# Designing an antibody Fv against a GNAT acetyltransferase

The target is a GNAT superfamily N-acetyltransferase from Streptosporangiaceae.

Target sequence: MTPTEPASPPQSVPPAGEEPRPAPEVRPASIRDAALLARLNDFVHSVHARNRPDVFRSGAAHAELVPIFETHLAREDVRAFVAHLAGRPVGYALAVIADRPGDALVRPRTFVILEHLAVDPRAARTGVATALVEAVRTAGGREGCSSLLTDVWDFNADARAFYEAAGFTPMRHILERSI

Starting Fv, numbered sequentially along each chain: VH: DVQLQESGPSLVKPSQTLSLTCSVTGDSISSGSWSWIRKFPGNRLEYMGYVRDEENIFYNPSLKSRISITRDTSKNQYYLDLNSVTTEDTATYYCANLLRGYWGQGTLVTVSA VL: DIVLTQSPATLSVTPGNSVSLSCRASQSVDKYLHWYQQKSHESPRLLIKAATTLQSGIPSRFSGSGSGTDFTLSINSVETEDFGMYFCQQSLGELKTFGGGTKLEIK

The predicted pose of the binder on its target:
């Protein structure tokens, strides 16, 4: 008759010598997170700058990056998330909701573009990147998006492997040739 | 179809609080950015602020001490409270989701003794 | 605040002719500039998003151009249903701002 709280099962004790792994905690970012996102950005930007220094600058001052992230986070079409492990911020995702009206040749689409995904390498293989991508996918679904898109640079084999394992498939290729 | 509908008093006395409700059908307010905008006599539009969630709210600095925007996701409604109104707050008030281009029909609120 | 200045304030046109409406921002808003139409006794109607993107259901005679600080809404072959107010709006920051509007009226 009267509903009761479900009983919580006892927590299992991990094997000797191991601590239970903290689960990633993901929350929406706000403009107040701009400085944090600017710091976390280096985990992905440094990979790009090392591999394509002809395209990506290195050594941008933190003070230069914060206003850029503030501008991104102020936009209504941006969805951003921060991930923590045991209270420590370890990664973020930044995505954009895109609405293409279509034309005589192309069907209309609404999709979410994952533009930034950065995770502390020390938190690799802890499920953080997966949790961030899932938060982006869920946010896109709530906005009526039919798909989640991302660009990955060809040199980034680790990112390509991650996205393949996360269920992404190639959509199109951008090819480059010297003139 | 998504519809936004403003409701509340059409006449408010100076020094009182103007309280409006936006009722949303056809979409959930649990995500996205939900705004209030007003249009003064003479066609000047003023952005008042938005609510995205309880930790992500923006108020126009010109209104900061007087404005509150809140939501109730269980009713799919969000609200405007504007304190200490004067005749200069007479305007047509709109609720809107600017990203999606959704606007309510607008409600004229007159502040008069 | 980012100030948007629209010109002209009033534009008189004979149906069938083409017009251009100007919106100038006090600082760069990149492409985060949007155009609305508002007819008498109606709510604003979004025409163009992000400077150039024509919205679903909007006639192809409407187009937008520009980036940074200078933006234009063009209407080819104005029809009688096009008369009314036109506003630009920027969304670069948290504080959105609107232009003062251009009234498009029959000549």
């Amino acid at each position: 008759m009267t509903p009761t709280e479900p009983a919580s099962p006892p927590q299992s004790v991990p094997p000797a010598g191991e601590e239970p792994r903290p689960a990633p905690e993901v929350r929406p970012a706000s403009i107040r997170d701009a400085a944090l996102l600017a710091r976390l950005n280096d985990f992905v930007h440094s990979v790009h700058a090392r591999n394509r220094p002809d395209v990506f600058r290195s050594g941008a001052a933190h003070a230069e990056l914060v206003p850029i992230f503030e501008t991104h986070l102020a936009r209504e079409d941006v969805r951003a998330f921060v991930a923590h492990l045991a209270g420590r911020p370890v990664g973020y995702a930044l995505a954009v909701i895109a609405d293409r009206p279509g034309d005589a040749l192309v069907r209309p689409r609404t999709f979410v573009i994952l533009e930034h995904l950065a995770v502390d390498p020390r938190a690799a293989r802890t499920g953080v990147a997966t949790a961030l991508v899932e938060a982006v996918r869920t946010a896109g679904g709530r906005e009526g998006c039919s798909s989640l898109l991302t660009d990955v640079w060809d040199f980034n084999a680790d990112a390509r492997a991650f996205y393949e394992a996360a269920g992404f498939t190639p959509m199109r290729h951008i090819l480059e040739r010297s003139i | 179809d998504v519809q936004l509908q403003e409701s509340g008093p059409s006449l408010v006395k100076p020094s009182q609080t103007l309280s409006l409700t936006c009722s949303v059908t056809g979409d959930s307010i649990s995500s996205g950015s939900w705004s209030w905008i007003r249009k003064f006599p003479g066609n000047r539009l003023e952005y008042m602020g938005y609510v995205r969630d309880e930790e992500n709210i923006f108020y126009n600095p010109s209104l900061k001490s007087r404005i509150s925007i809140t939501r109730d996701t269980s009713k799919n409604q969000y609200y405007l409270d504007l304190n200490s109104v004067t005749t200069e707050d007479t305007a047509t008030y709109y609720c809107a989701n600017l990203l999606r281009g959704y606007w309510g029909q607008g409600t004229l609120v007159t502040v008069s003794a | 605040d980012i100030v948007l200045t629209q010109s002209p304030a009033t534009l008189s046109v004979t149906p069938g002719n083409s017009v251009s409406l100007s919106c100038r921002a006090s600082q760069s808003v990149d492409k985060y500039l949007h155009w609305y139409q508002q007819k008498s006794h109606e709510s604003p109607r979004l025409l163009i998003k992000a400077a150039t993107t024509l919205q679903s259901g909007i006639p192809s005679r409407f187009s937008g151009s520009g980036s940074g600080t200078d933006f234009t809404l063009s209407i080819n072959s104005v029809e009688t249903e096009d008369f009314g107010m036109y506003f630009c709006q920027q969304s670069l920051g948290e504080l959105k701002t609107f232009g003062g509007g251009t009234k498009l009226e029959i000549k």

All structures and binding effects here are computed, and only experiments could confirm them.

## Trial 1: Light-chain Tyr32 and Leu92

Light-chain Tyr32 hydrogen-bonds to and rests against the target's Arg75, while light-chain Leu92 lies against target Thr71. What happens with phenylalanine in place of both?

Predicted binding is weaker, and the complex cannot be modelled reliably. Phenylalanine lacks tyrosine's hydrogen-bonding hydroxyl and is bulkier than leucine, so either substitution could be responsible. The starting design remains the current lead.

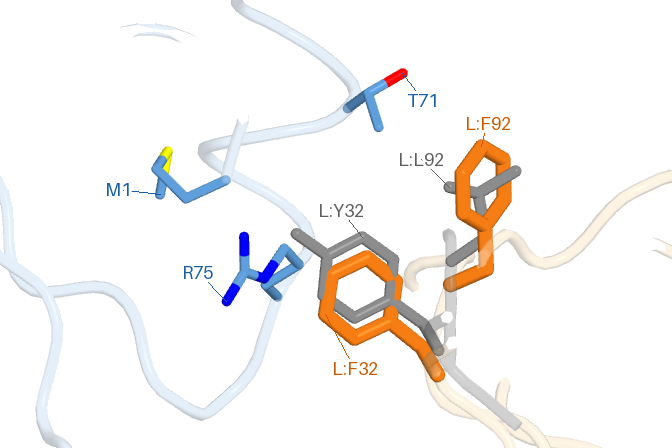
Phenylalanine in place of light-chain Tyr32 and Leu92, with old side chains gray, new ones orange and target residues, including Thr71 and Arg75, blue. Throughout, dashed lines are the polar contacts of just the one model drawn; the text follows the consensus of the predictions, so the two can differ.

## Trial 2: Heavy-chain Arg100

Heavy-chain Arg100, in CDR-H3, only grazes the target's Glu143. Does lysine in its place make a difference?

The substitution is predicted to be neutral and is not kept. Lysine forms a salt bridge with Glu143, but an exposed charge pair may barely repay the cost of shedding water.

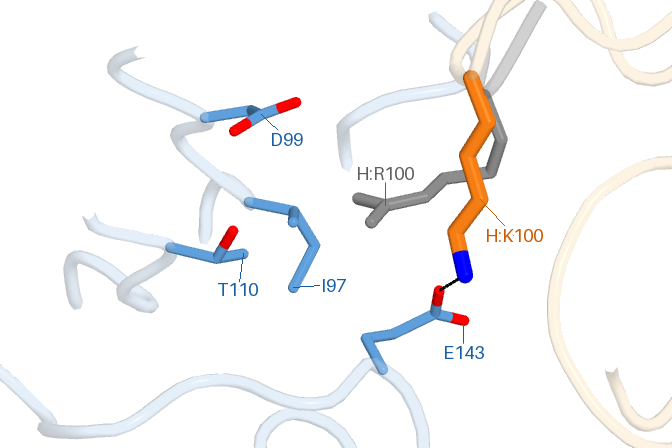
Lysine in place of heavy-chain Arg100, with target Asp99 and Glu143.

## Trial 3: Heavy-chain Ser31

In CDR-H1, heavy-chain Ser31 sits against Arg142 on a target helix. How does aspartate fare in its place?

Predicted binding is sharply reduced, and serine stays. No dependable structure emerges. Although aspartate could pair with Arg142, the target's neighbouring Glu143 may repel it.

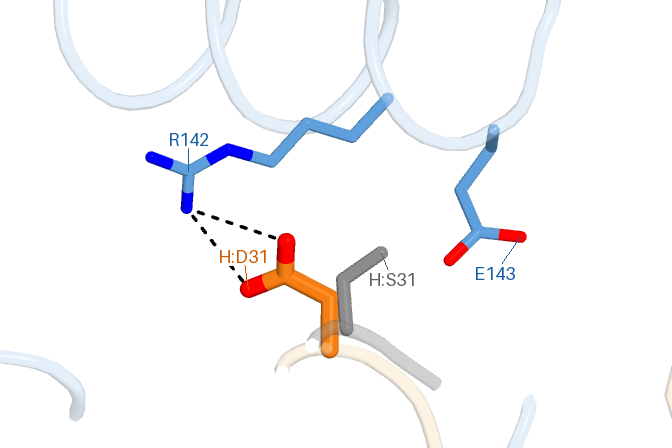
Aspartate in place of heavy-chain Ser31, with target Arg142 and Glu143.

## Trial 4: Heavy-chain Leu98 and light-chain Tyr32

Heavy-chain Leu98 brushes the target's Glu76, and light-chain Tyr32 holds target Arg75. What does glycine in place of each do?

The pair is predicted to be strongly deleterious and is dropped. The binding arrangement becomes uncertain. Tyrosine had the more substantial contact, making its loss the likelier cause, though this trial cannot separate the two.

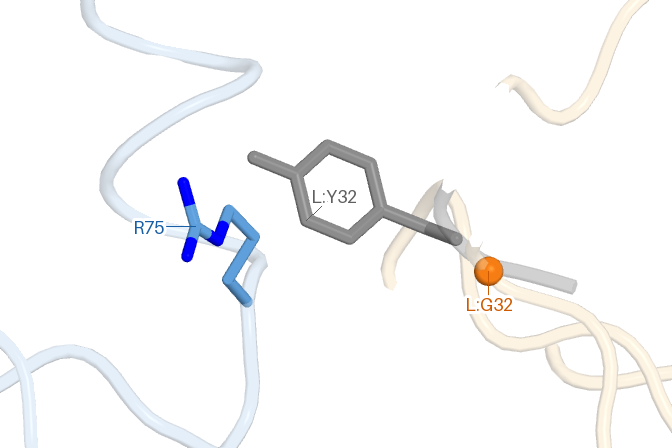
Glycine in place of light-chain Tyr32, with target Arg75.

## Trial 5: Heavy-chain Leu98 and light-chain Leu92

Heavy-chain Leu98 lies at the edge of target Glu76, and light-chain Leu92 meets target Thr71. What follows from phenylalanine in place of Leu98 and alanine in place of Leu92?

Predicted binding is essentially unchanged, so both leucines stay. Phenylalanine settles against Glu76, while alanine only skims Thr71 and Ala74. Heavy-chain Arg52 loses its hydrogen bond to the target's Ala74 backbone, and heavy-chain Leu99 its packing with Glu76. Gains and losses may cancel.

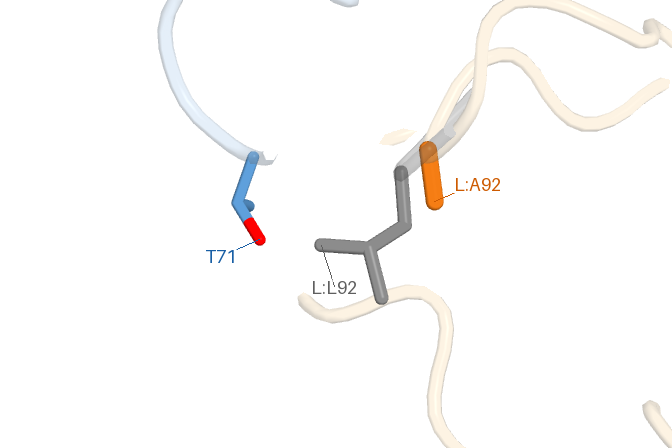
Alanine in place of light-chain Leu92, with target Thr71.

## Trial 6: Heavy-chain Leu98 and Leu99

Next to the lightly engaged heavy-chain Leu98, Leu99 covers Glu76 and Asp77 in a target loop and hydrogen-bonds to Glu76 through its backbone. How does threonine do in place of both leucines?

Predicted binding is much weaker, and the substitutions are discarded. The model finds no trustworthy placement. Short, polar, branched side chains may cover this loop poorly or reshape CDR-H3.

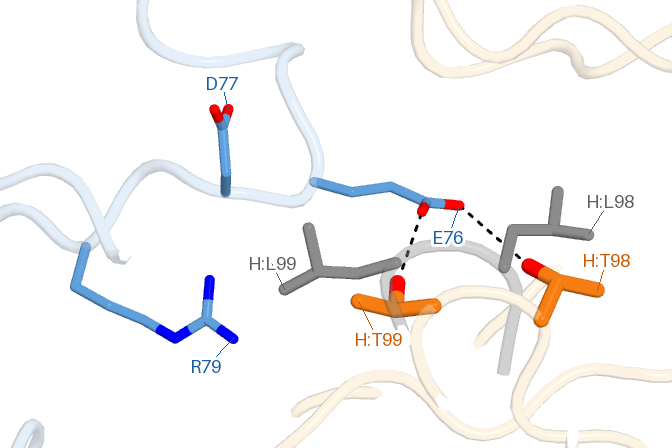
Threonine in place of heavy-chain Leu98 and Leu99, with target Glu76, Asp77 and Arg79.

## Trial 7: Heavy-chain Ser35 and light-chain Gly93

Heavy-chain Ser35 makes slight contact with target Glu76, as light-chain Gly93 does with target Ala74. What comes of arginine in place of Ser35 and asparagine in place of Gly93?

Together they are predicted to be highly deleterious, and neither is kept. The complex is too uncertain to show contacts. Arginine complements glutamate in charge, but may not fit where a small serine sat.

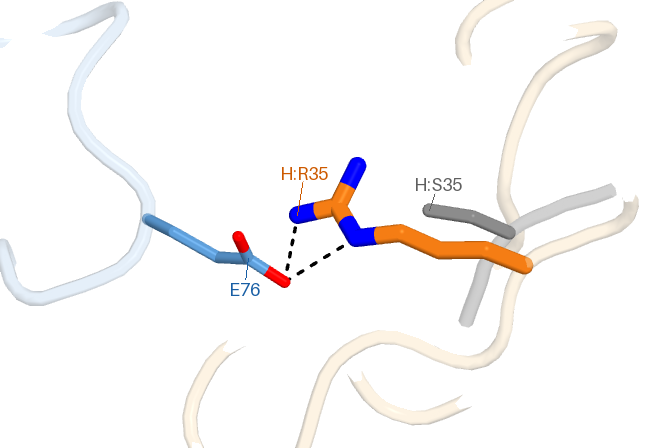
Arginine in place of heavy-chain Ser35, with target Glu76.

## Trial 8: Heavy-chain Asn56

In CDR-H2, heavy-chain Asn56 rests against the target's Ser30. What is the effect of tyrosine in its place?

Predicted binding is reduced, so asparagine remains. With no reliable structure, the cause is uncertain, but a large ring may fit this target loop less well than a compact amide.

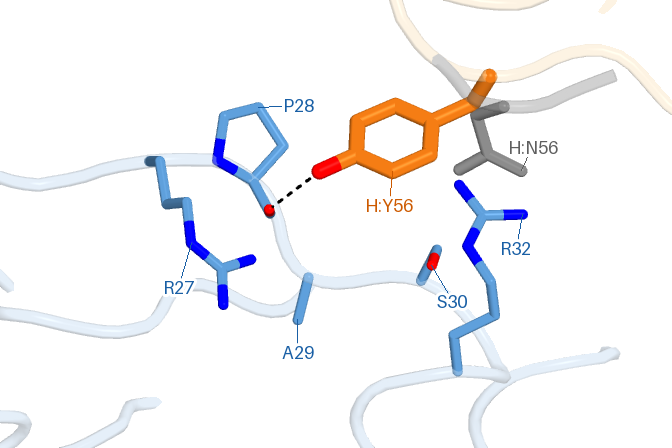
Tyrosine in place of heavy-chain Asn56, with target Pro28, Ala29 and Ser30.

## Trial 9: Light-chain Gly93 and Lys96

In CDR-L3, light-chain Gly93 grazes target Ala74, while Lys96 hydrogen-bonds to the Ala74 backbone and lies against target Glu76. What about threonine in place of Gly93 and arginine in place of Lys96?

Predicted binding is improved, and this becomes the current lead. Threonine still only grazes Ala74. Arginine preserves lysine's contacts and adds a salt bridge with Glu76, plausibly because its broad guanidinium group can reach both partners. Neither substitution is tested alone, however.

Meanwhile, heavy-chain Arg52 loses its bond to Ala74 and approaches the like-charged target Arg79, and heavy-chain Leu99 loses its backbone bond to Glu76.

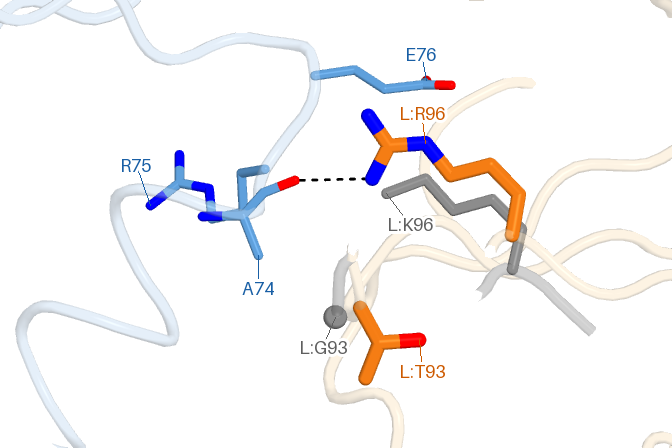
Threonine in place of light-chain Gly93 and arginine in place of Lys96, with target Ala74, Arg75 and Glu76.

## Trial 10: Heavy-chain Asp27

Heavy-chain Asp27, in CDR-H1, is only marginally in contact with target Arg142. Does threonine in its place matter?

The substitution is predicted to be beneficial and joins the current lead. Threonine's contact is just as slight, so local contacts do not explain the gain. Elsewhere, heavy-chain Asp53 meets target Pro28 and heavy-chain Leu99 regains its bond to Glu76. Light-chain Leu92 leaves target Thr71, and light-chain Arg96 loses its salt bridge. The Fv may have settled differently.

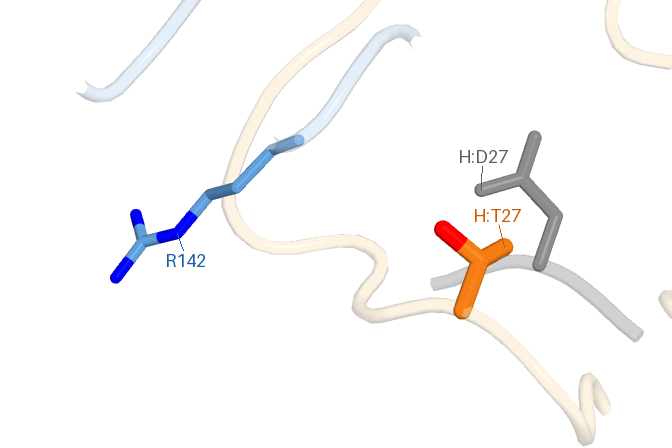
Threonine in place of heavy-chain Asp27, with target Arg142.

## Trial 11: Heavy-chain Ser31 and light-chain Glu94

Heavy-chain Ser31 now lies against target Ala139 and Arg142, and light-chain Glu94 against target Ile31 and Ala74. What results from glycine in place of Ser31 and glutamine in place of Glu94?

Predicted binding is stronger, and both substitutions enter the current lead. Glycine lightly touches Arg142 and Glu143. Glutamine keeps glutamate's contacts, and a neutral amide probably suits those nonpolar neighbours better, though either substitution could supply the gain.

Heavy-chain Arg52 also trades hydrogen bonds to the target backbone at Arg75 and Val78 for packing against Arg79, and heavy-chain Glu55 reaches target Pro28.

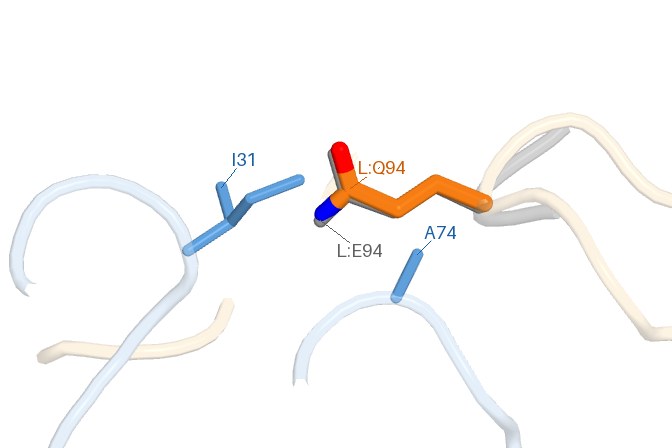
Glutamine in place of light-chain Glu94, with target Ile31 and Ala74.

## Trial 12: Heavy-chain Arg52 and Leu98

Heavy-chain Arg52 lies against target Arg79 despite their shared charge, and heavy-chain Leu98 still brushes target Glu76. How does the design respond to glutamate in place of Arg52 and glycine in place of Leu98?

The combination is predicted to be deleterious and is set aside. Glutamate hardly reaches Arg79 and forms no salt bridge, glycine stays marginal to Glu76, and heavy-chain Glu55 leaves Pro28. Arginine's packing may be worth more than its repulsion costs.

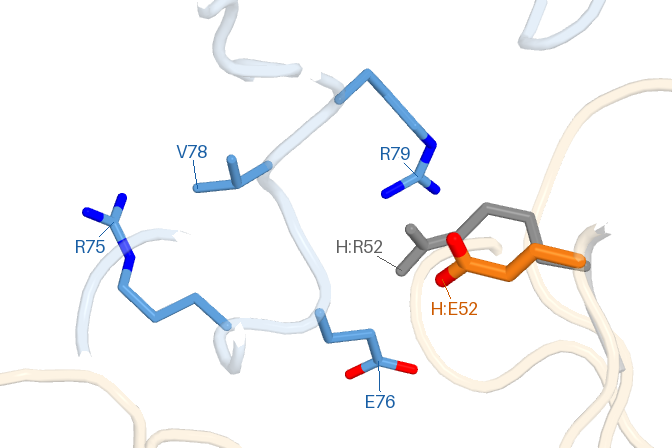
Glutamate in place of heavy-chain Arg52, with target Glu76, Val78 and Arg79.

## Trial 13: Heavy-chain Asn56 and light-chain Tyr32

Heavy-chain Asn56 touches target Ser30 and now hydrogen-bonds to the target's Ala29 backbone, while light-chain Tyr32 still holds target Arg75. What happens with glutamine in place of Asn56 and glycine in place of Tyr32?

Predicted binding is greatly reduced, and the current lead stands. Glutamine shifts to Pro28 without the hydrogen bond, and glycine makes no lasting contact. Heavy-chain Arg52 loses its packing with Arg79, and heavy-chain Glu55 both its Pro28 contact and its backbone bond to target Arg32. Separate anchors seem to weaken at once.

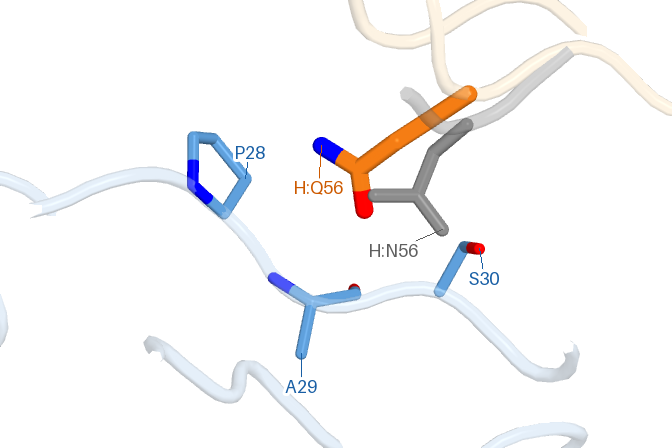
Glutamine in place of heavy-chain Asn56, with target Pro28, Ala29 and Ser30.

## Trial 14: Heavy-chain Gly32 and Arg52

Heavy-chain Gly32 skims the target's Arg79 and Glu143, and heavy-chain Arg52 lies along Arg79. What do histidine in place of Gly32 and asparagine in place of Arg52 bring?

Predicted binding is far weaker, so neither is adopted. Histidine contacts target Arg142 and Glu143, hydrogen-bonding to the latter, and heavy-chain Arg100 gains a salt bridge with target Asp99. But asparagine has no stable partner, heavy-chain Asp53 and Glu55 leave Pro28, and Glu55 loses a salt bridge with target Arg32. The new contacts apparently cannot compensate for a loosened CDR-H2.

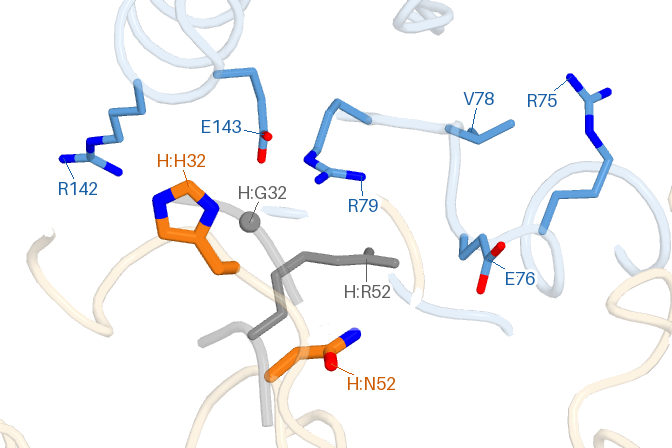
Histidine in place of heavy-chain Gly32 and asparagine in place of Arg52, with target Arg79, Arg142 and Glu143.

## Trial 15: Heavy-chain Leu98 and light-chain Tyr32

Heavy-chain Leu98 remains marginal to target Glu76, and light-chain Tyr32 bonded to target Arg75. What is the outcome with glycine in place of Leu98 and histidine in place of Tyr32?

The pair is predicted to be neutral and is not carried forward. Histidine reproduces both the packing and the hydrogen bond with Arg75, glycine grazes Glu76, and heavy-chain Arg100 settles against target Glu143. A polar ring therefore seems sufficient at position 32. Tolerance of Gly98 here also points toward its partner substitutions as the main problem in trials 4 and 12.

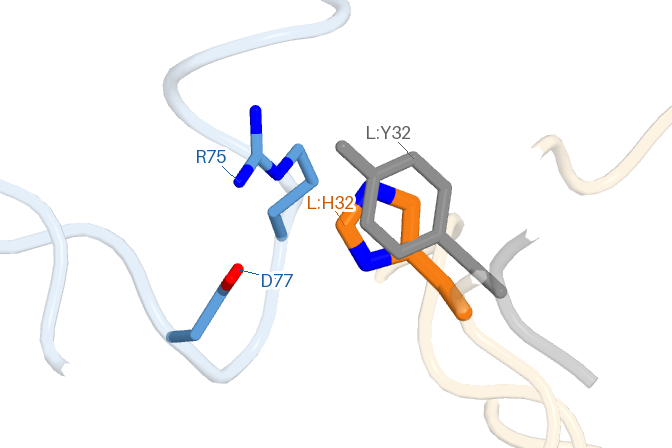
Histidine in place of light-chain Tyr32, with target Arg75 and Asp77.

## The resulting design

The best design is the one from trial 11, with heavy-chain Thr27 and Gly31 and light-chain Thr93, Gln94 and Arg96. Its predicted binding is much stronger than that of the starting Fv, and its interface is modelled with confidence.

Final sequence: VH: DVQLQESGPSLVKPSQTLSLTCSVTGTSISGGSWSWIRKFPGNRLEYMGYVRDEENIFYNPSLKSRISITRDTSKNQYYLDLNSVTTEDTATYYCANLLRGYWGQGTLVTVSA VL: DIVLTQSPATLSVTPGNSVSLSCRASQSVDKYLHWYQQKSHESPRLLIKAATTLQSGIPSRFSGSGSGTDFTLSINSVETEDFGMYFCQQSLTQLRTFGGGTKLEIK

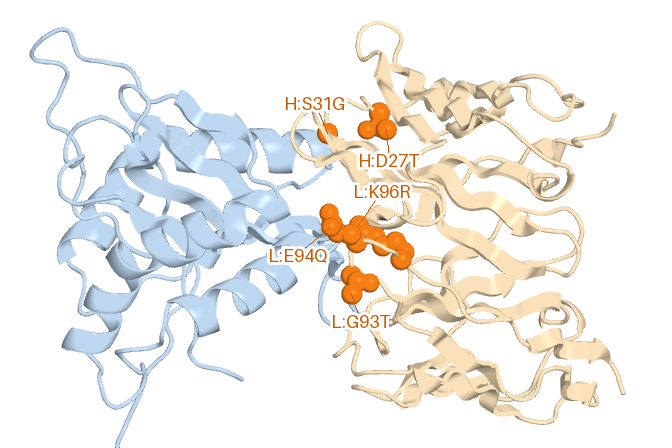
The final complex, with the target pale blue, the binder pale orange and side chains that differ from the start as orange spheres.

## What this target wants from a binder

The predictions favor a close hold on the target from Ala74 to Asp77. That means a hydrogen-bonding ring, tyrosine or histidine, at light-chain 32 against Arg75, and leucine at heavy-chain 99 over Glu76, Asp77 and Ile97. They also favor light-chain Arg96 at Ala74 and Glu76, and neutral light-chain Gln94 beside Ile31 and Ala74, although each arrived with another substitution.

In CDR-H2, they favor keeping the long heavy-chain Arg52 against target Arg79, Asp53 and Glu55 against Pro28, Glu55 paired with Arg32, and compact Asn56 at Ala29 and Ser30. Light-chain Lys49 adds a salt bridge with target Asp99, and light-chain Thr53 rests on Pro101. Near target Arg142, small uncharged residues are preferred at heavy-chain 27 and 31, while heavy-chain 98 appears fairly permissive.

The predictions argue against aspartate at heavy-chain 31 and tyrosine at heavy-chain 56. On the evidence of paired substitutions, they also discourage removing the polar ring at light-chain 32, shortening heavy-chain Arg52 or Leu99, and putting arginine at heavy-chain 35. A nearby opposite charge alone is not enough to improve predicted binding.